# Designing a minibinder against a ribonuclease P protein

The target is the ribonuclease P protein component from an Omnitrophica bacterium: MTKGSFTRKEHLKKNSLIRAVFDKGTPLKAKFITVYILKRKTDTQPNRVAFIIRKRLCDKRAVLRNRFRRVLREAYRRRKHLLSGGHDLIILGATIKKDTKSPVIERELRDVFKKYCKK

The starting binder is a helical miniprotein of 77 residues: QESREALRRNFRRAWRYMVRLMRRLARRSRRRMRRREYENLRDDLLDIYAEGIENGESVEEIQEKFRRRAEEFKREQ

Predicted structure:
């Protein structure tokens, strides 16, 4: 069991894989984030995730964008145990505000993952 | 169903356009044109793609938005 770590193999990096998540994944919208989830068919490897921050949220400031990515990553790290392995995810920061903290996003992820798993 | 497959084919065309555009802009910049700049551009294009799919936009509409963002990026250089 990981201690809430986030390793290199958990990063969704390849463009073709990211496209597949957008094209074929299940979109789940919450207040501050939208999560796209695609179950891999025959793969038991760890889940992989990409964090995307909408331009409007950061007003071109790279520091804010990096901070928002860290907020999403931290929230994911704490709640990823709710989703079994073999998934590729995109977590899009859609309406995150400057003062939004990871516990808020963490609760949204919990709700999204529970909704996804009920299906 | 044929319509679902046609939709996927259309989105794949827009995606390939985006990837080629990113490669061209990266080559033009040469040096690590600031990893943050590249990441911000990529996020913007991915956002355009995701909204286009969600809103059922045509490939041409999505590609035009990619072009406009790429032109913005060039001017920022």
């Amino acid at each position: 069991m990981t201690k809430g770590s986030f390793t290199r193999k958990e990063h969704l990096k390849k463009n073709s894989l990211i496209r597949a998540v957008f094209d074929k994944g299940t979109p789940l919208k919450a207040k501050f984030i939208t999560v796209y989830i695609l179950k891999r068919k025959t793969d038991t490897q760890p889940n992989r995730v990409a964090f995307i921050i909408r331009k409007r949220l950061c007003d071109k400031r790279a520091v804010l964008r990096n901070r928002f990515r860290r907020v999403l990553r931290e929230a994911y790290r704490r709640r990823k145990h709710l989703l079994s392995g073999g998934h590729d995810l995109i977590i899009l920061g859609a309406t995150i505000k400057k003062d939004t903290k990871s516990p808020v996003i963490e609760r949204e992820l919990r709700d999204v993952f529970k909704k996804y798993c009920k299906k | 169903q044929e319509s679902r497959e046609a939709l996927r084919r259309n989105f794949r065309r827009a995606w390939r356009y985006m990837v080629r555009l990113m490669r061209r802009l990266a080559r033009r910049s040469r040096r690590r044109m600031r990893r943050r700049e590249y990441e911000n551009l990529r996020d913007d294009l991915l956002d355009i793609y995701a909204e286009g799919i969600e809103n059922g936009e045509s490939v041409e509409e999505i590609q035009e938005k990619f072009r406009r963002r790429a032109e913005e990026f060039k001017r920022e250089q």

The target site combines strongly basic side chains (including R19, R54, K55, R65 and R69) with a hydrophobic patch (I18, F22, I52 and L92). The binder meets it mainly through helix 2, flanked by helices 1 and 3.

All structures and changes in binding described here are computed, and none has been checked by experiment. Each design is compared with the parent sequence, meaning the best one so far, and swaps always refer to binder residues.

## 1. F11Y/N40W

Binder F11, in helix 1, grazes target D23, while N40, in helix 2, packs against target R65 and hydrogen-bonds to it. The pair of swaps is predicted to be neutral, and the parent stays.

Y11 makes no lasting contact. W40 keeps a backbone hydrogen bond with target R65 and lies against both R65 and A62, so added packing may offset the lost polar contact.

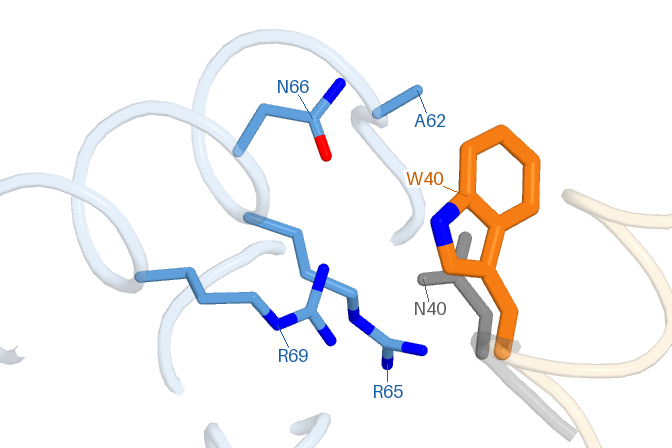
N40W beside target A62, R65, N66 and R69, with the old side chain gray, the new one orange and target residues blue. Each close-up shows one of several predicted models, with close polar atoms joined by dashes; some don't hold up in repeat predictions, and the text doesn't count them.

## 2. I53L/E54D

In helix 2, I53 brushes target F22 and D23, and E54 forms a salt bridge with target K29. The design scores level with the parent and is set aside.

L53 packs on target F22, while the shorter D54 trades its salt bridge for a hydrogen bond to target Y36. These exchanges seem roughly even.

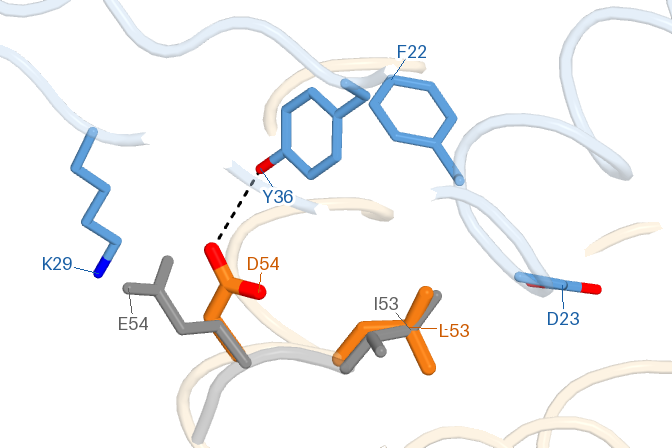
I53L and E54D with target F22, D23, K29 and Y36.

## 3. D43T/D44E

Binder D43 rests on target I52 and pairs with target R69. Its neighbor D44 rests on target K55 and pairs with R65. The modelled interface deteriorates, so the parent is kept.

No reliable binding geometry emerges. Threonine removes a charge and branches near the backbone, while glutamate places its charge farther out. Either could upset the fit to these arginines.

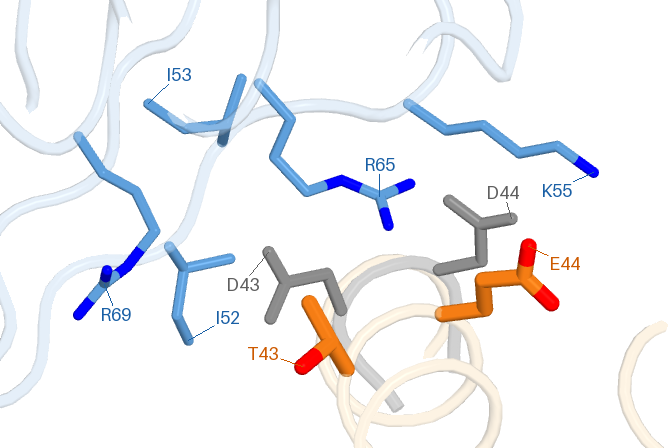
D43T and D44E with target I52, I53, K55, R65 and R69.

## 4. D47T/A50E

Midway along helix 2, D47 packs and forms a salt bridge with target R54, and A50 sits on target F22. Predicted affinity is essentially unchanged, and neither swap is retained.

T47 keeps only the packing. E50 takes over the salt bridge to target R54, hydrogen-bonds to Y36 and packs on F22, Y36 and L92. Moving the acid one helical turn probably compensates for its removal.

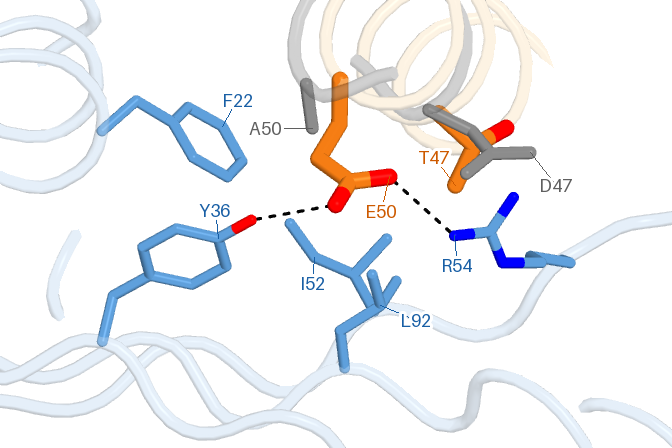
D47T and A50E with target F22, Y36, I52, R54 and L92.

## 5. R42H/A50K

Binder R42, in helix 2, only skims target K13 and N15, while A50 contacts target F22. This design scores far below the parent and is dropped.

Its placement on the target is uncertain. Lysine is a plausible culprit, since it brings a positive charge to a position from which glutamate could reach target R54.

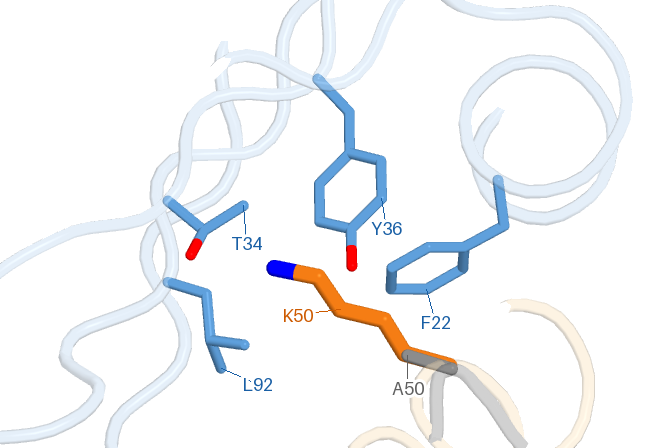
A50K, overlaid on the parent's pose, with target F22, T34, Y36 and L92.

## 6. W15Q/R42Y

Binder W15, in helix 1, lies across target N15, I18 and R19, whereas R42 makes only glancing contacts. The swaps are expected to reduce affinity sharply and are discarded.

The model finds no convincing complex. Glutamine probably cannot replace the broad, flat face of tryptophan, though Y42 may contribute to the loss.

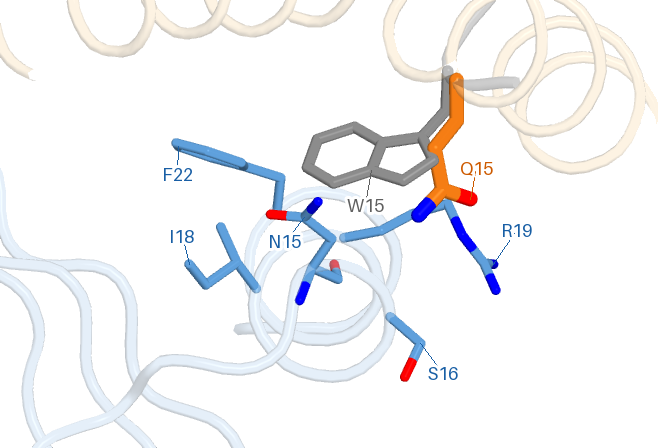
W15Q, overlaid on the parent's pose, with target N15, S16, I18, R19 and F22.

## 7. D44N/E72V

Binder D44 forms a salt bridge with target R65, and E72, in helix 3, forms one with target K55. Together the swaps are predicted to be deleterious, leaving the parent in place.

The new contacts cannot be assigned with confidence. Removing two acids that face a basic surface likely costs electrostatic attraction, although their separate shares are unknown.

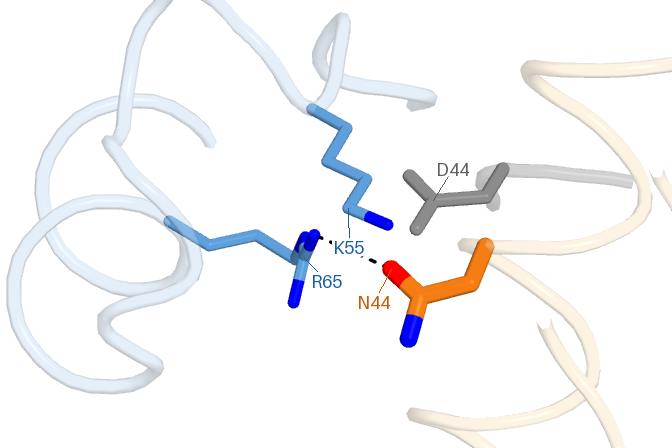
D44N with target K55 and R65.

## 8. R12L/R69A

Both binder arginines sit near like charges: R12, in helix 1, by target R19, and R69, in helix 3, by target K55. The modelled interface holds steady, and the parent stays.

L12 packs on target R19, A69 has no persistent partner, and binder D44 gains a salt bridge with target K55. These changes look favorable, so the contacts do not explain the flat result.

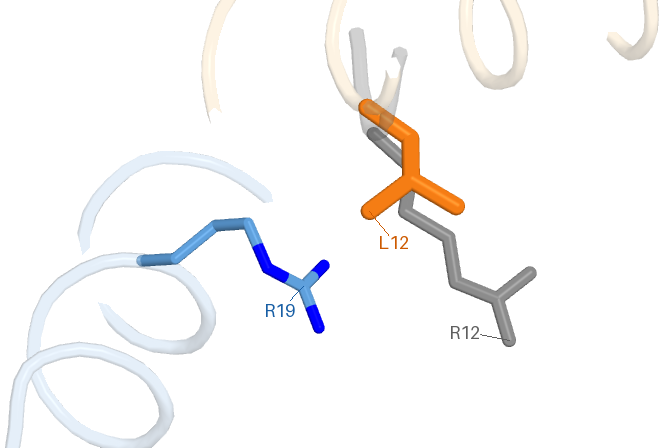
R12L with target R19.

## 9. D47L/I53M

Binder D47 pairs with target R54, and I53 sits at the margin of target F22 and D23. The design scores about the same as the parent and is not adopted.

L47 packs on target I52, R54 and L92, but M53 finds no stable contact and binder Y49 loses its packing on target F22. New hydrophobic contact may balance that loss and the missing salt bridge.

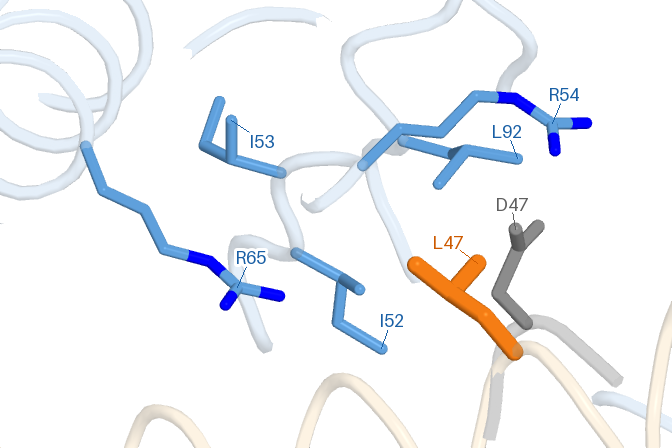
D47L with target I52, I53, R54, R65 and L92.

## 10. E39D/I53T

Binder E39, in helix 2, just reaches target R69, and I53 lightly touches target F22 and D23. The prediction is neutral, so the parent carries on.

D39 remains marginal, T53 makes no regular contact, and binder V19 settles against target N15. Both swapped positions probably contribute little to begin with.

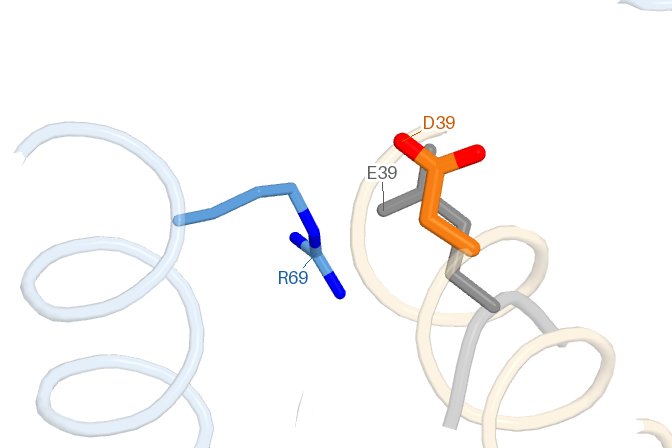
E39D with target R69.

## 11. Y49D/E72D

Binder Y49, in helix 2, packs on target F22 and hydrogen-bonds to D23, while E72 pairs with target K55. Affinity is expected to fall, and the swaps are abandoned.

No dependable pose results. D49 removes an aromatic ring and puts an acid near target D23, a likely penalty. The shorter D72 may also struggle to reach its lysine partner.

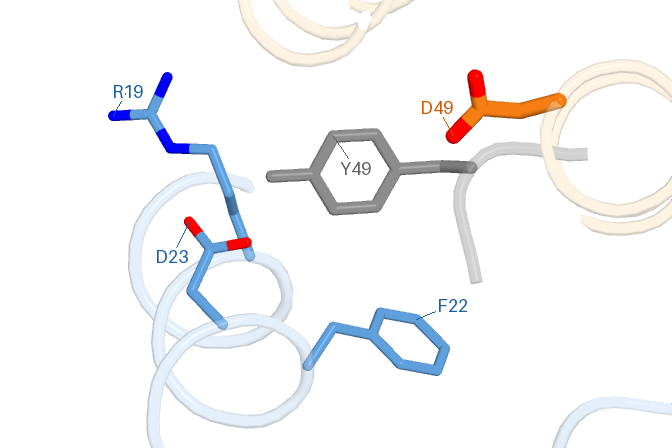
Y49D with target R19, F22 and D23.

## 12. R12E/L46Q

Binder R12 lies near target R19, and L46, in helix 2, nestles among target I18, F22 and I52. The modelled interface deteriorates severely, and the parent is retained.

The binder's position is poorly defined. An acid should suit the neighborhood of target R19, so suspicion falls on Q46, which puts a polar amide into the hydrophobic patch.

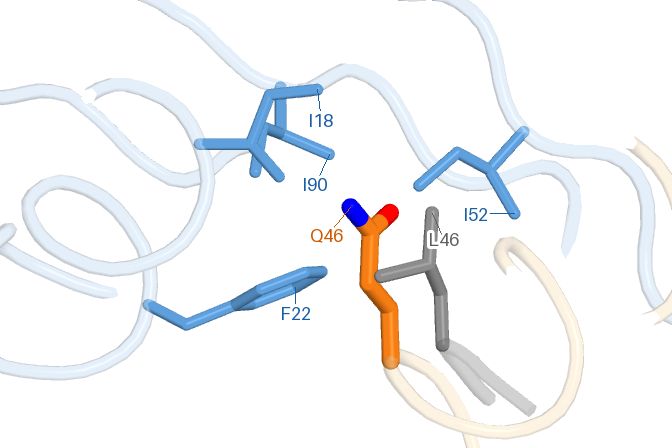
L46Q, overlaid on the parent's pose, with target I18, F22, I52 and I90.

## 13. W15E/R36Y

Binder W15 covers target N15, I18 and R19, and R36, in helix 2, leans on target A62. The design scores far below the parent and goes no further.

No trustworthy arrangement is found. Y36 could contribute, but the resemblance to design 6 suggests that binder position 15 needs a ring more than a charge complementary to target R19.

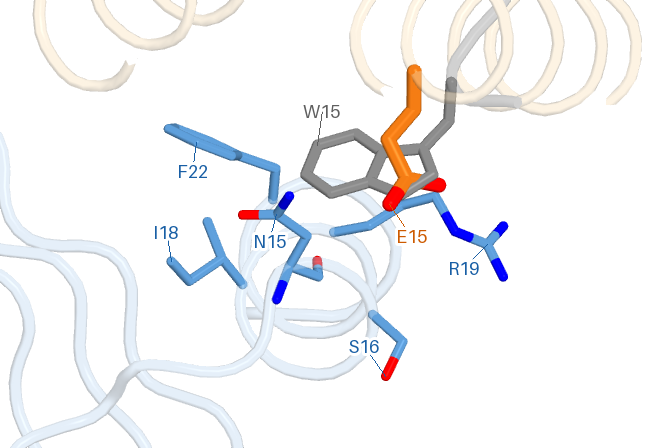
W15E with target N15, S16, I18, R19 and F22.

## 14. W15F/D43N

Binder W15 packs on target N15, I18 and R19, while D43 contacts target I52 and forms a salt bridge with R69. The swaps are expected to enhance affinity greatly, and this design becomes the parent sequence.

F15 keeps a ring against target N15 and R19. N43 packs on target R65 and hydrogen-bonds to the backbone of target I53. Unlike aspartate, asparagine can donate a hydrogen bond, which may help anchor it to this strand.

Elsewhere, binder V19 meets target N15, binder E51 packs on target R54, and binder R69 no longer crowds target K55. The binder seems to settle differently, and neither swap can be credited alone.

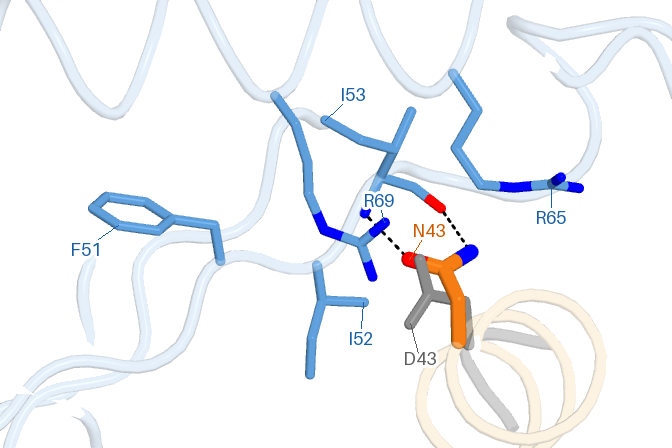
D43N with target F51, I52, I53, R65 and R69.

## 15. F15Y/A50Q

In the new parent, F15 packs on target N15 and R19, and A50 on target F22. This pair is predicted to be strongly deleterious and is not kept.

Y15 retains its packing and adds hydrogen bonds to the backbone of target N15 and R19. Q50 stays on target F22 and hydrogen-bonds to Y36 and R54, while binder R42 packs on target K13. These contacts do not explain the drop, though burying polar groups can cost more than their hydrogen bonds repay.

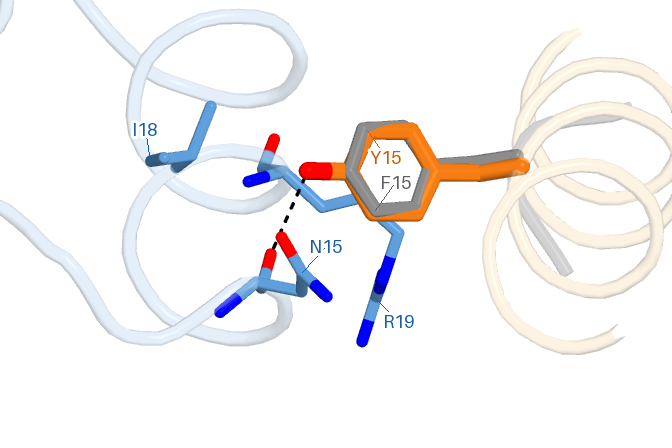
F15Y with target N15, I18 and R19.

## 16. F15Y/E51R

Binder F15 rests on target N15 and R19, while E51, in helix 2, forms salt bridges with target R54 and R56. The design scores below the parent, which stays.

Y15 keeps the packing and hydrogen-bonds to the backbone of target N15. R51 still packs on target R54 but now faces both arginines with a like charge. Repulsion is a likely cause, though tyrosine, present in both this design and the last, may share the blame.

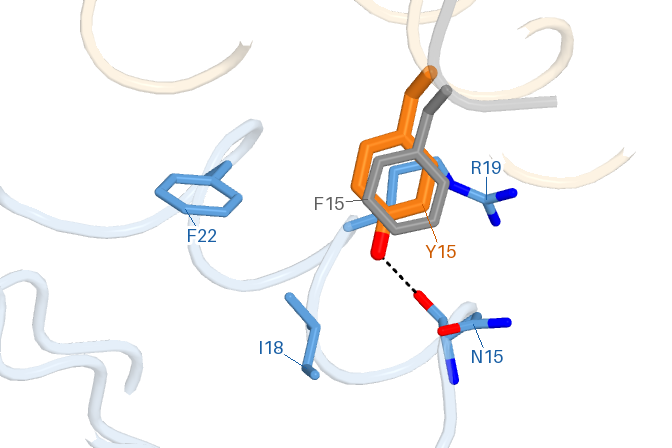
F15Y with target N15, I18, R19 and F22.

## 17. R42H/V59L

Binder R42 now hydrogen-bonds to target N15 and the backbone of K13. V59, in helix 3, has no regular target contact. The modelled interface improves, and both swaps pass into a new parent sequence.

H42 keeps the bond to target N15, and L59 remains out of contact. A mostly neutral histidine may suit this basic surface better, or leucine may stabilize the binder's helix. R42H also appeared in design 5, which strengthens the suspicion against A50K there, although the parents differ.

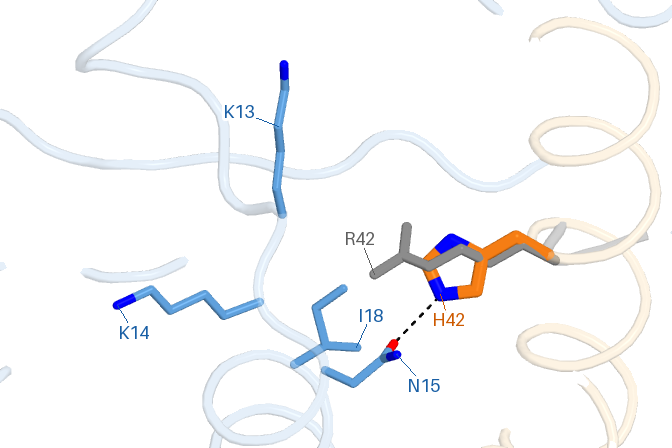
R42H with target K13, K14, N15 and I18.

## 18. R36E/K65H

Neither binder R36, in helix 2, nor binder K65, in helix 3, holds a steady target contact in this parent. The swaps are predicted to be neutral and are left out.

E36 merely grazes target A62 and N66, and H65 finds no lasting partner. Removing positive charge seems to matter little at these peripheral positions.

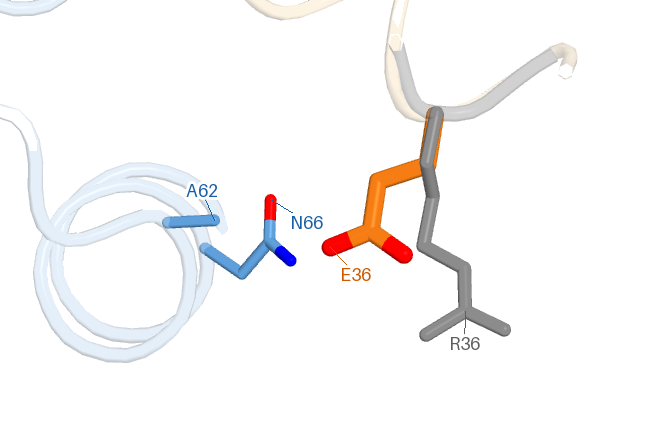
R36E with target A62 and N66.

## What this target wants from a binder

The best sequence is design 17, which carries W15F/R42H/D43N/V59L and scores far above the start, with a confidently modelled interface: QESREALRRNFRRAFRYMVRLMRRLARRSRRRMRRREYENLHNDLLDIYAEGIENGESLEEIQEKFRRRAEEFKREQ

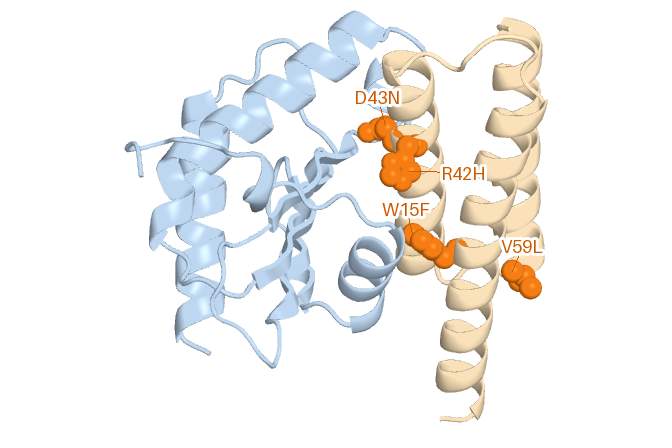
The final complex, with the target pale blue, the binder pale orange and side chains that differ from the start shown as orange spheres.

The predictions favor a hydrophobic center, with binder L46 on target I18 and I52, and binder Y49 and A50 on target F22. Binder position 15 appears to need an aromatic ring against target N15, I18 and R19, and phenylalanine features in the best designs.

Around that center, they favor binder N40 and N43 hydrogen-bonding to target R65 and the I53 backbone respectively, and binder H42 bonding to target N15. Binder acids D44, D47, E51 and E54 meet the target's R65, R54 and R56, although D47 can be replaced when other contacts seem to compensate.

The predictions disfavor glutamine, glutamate or tyrosine at binder position 15, a polar residue at 46, an acid at 49, lysine or glutamine at 50, arginine at 51, and changes to D44 or E72. Because every swap came with a partner, these preferences remain inferences, and the advice they support is to preserve the nonpolar packing and keep positive charge away from the target's arginines.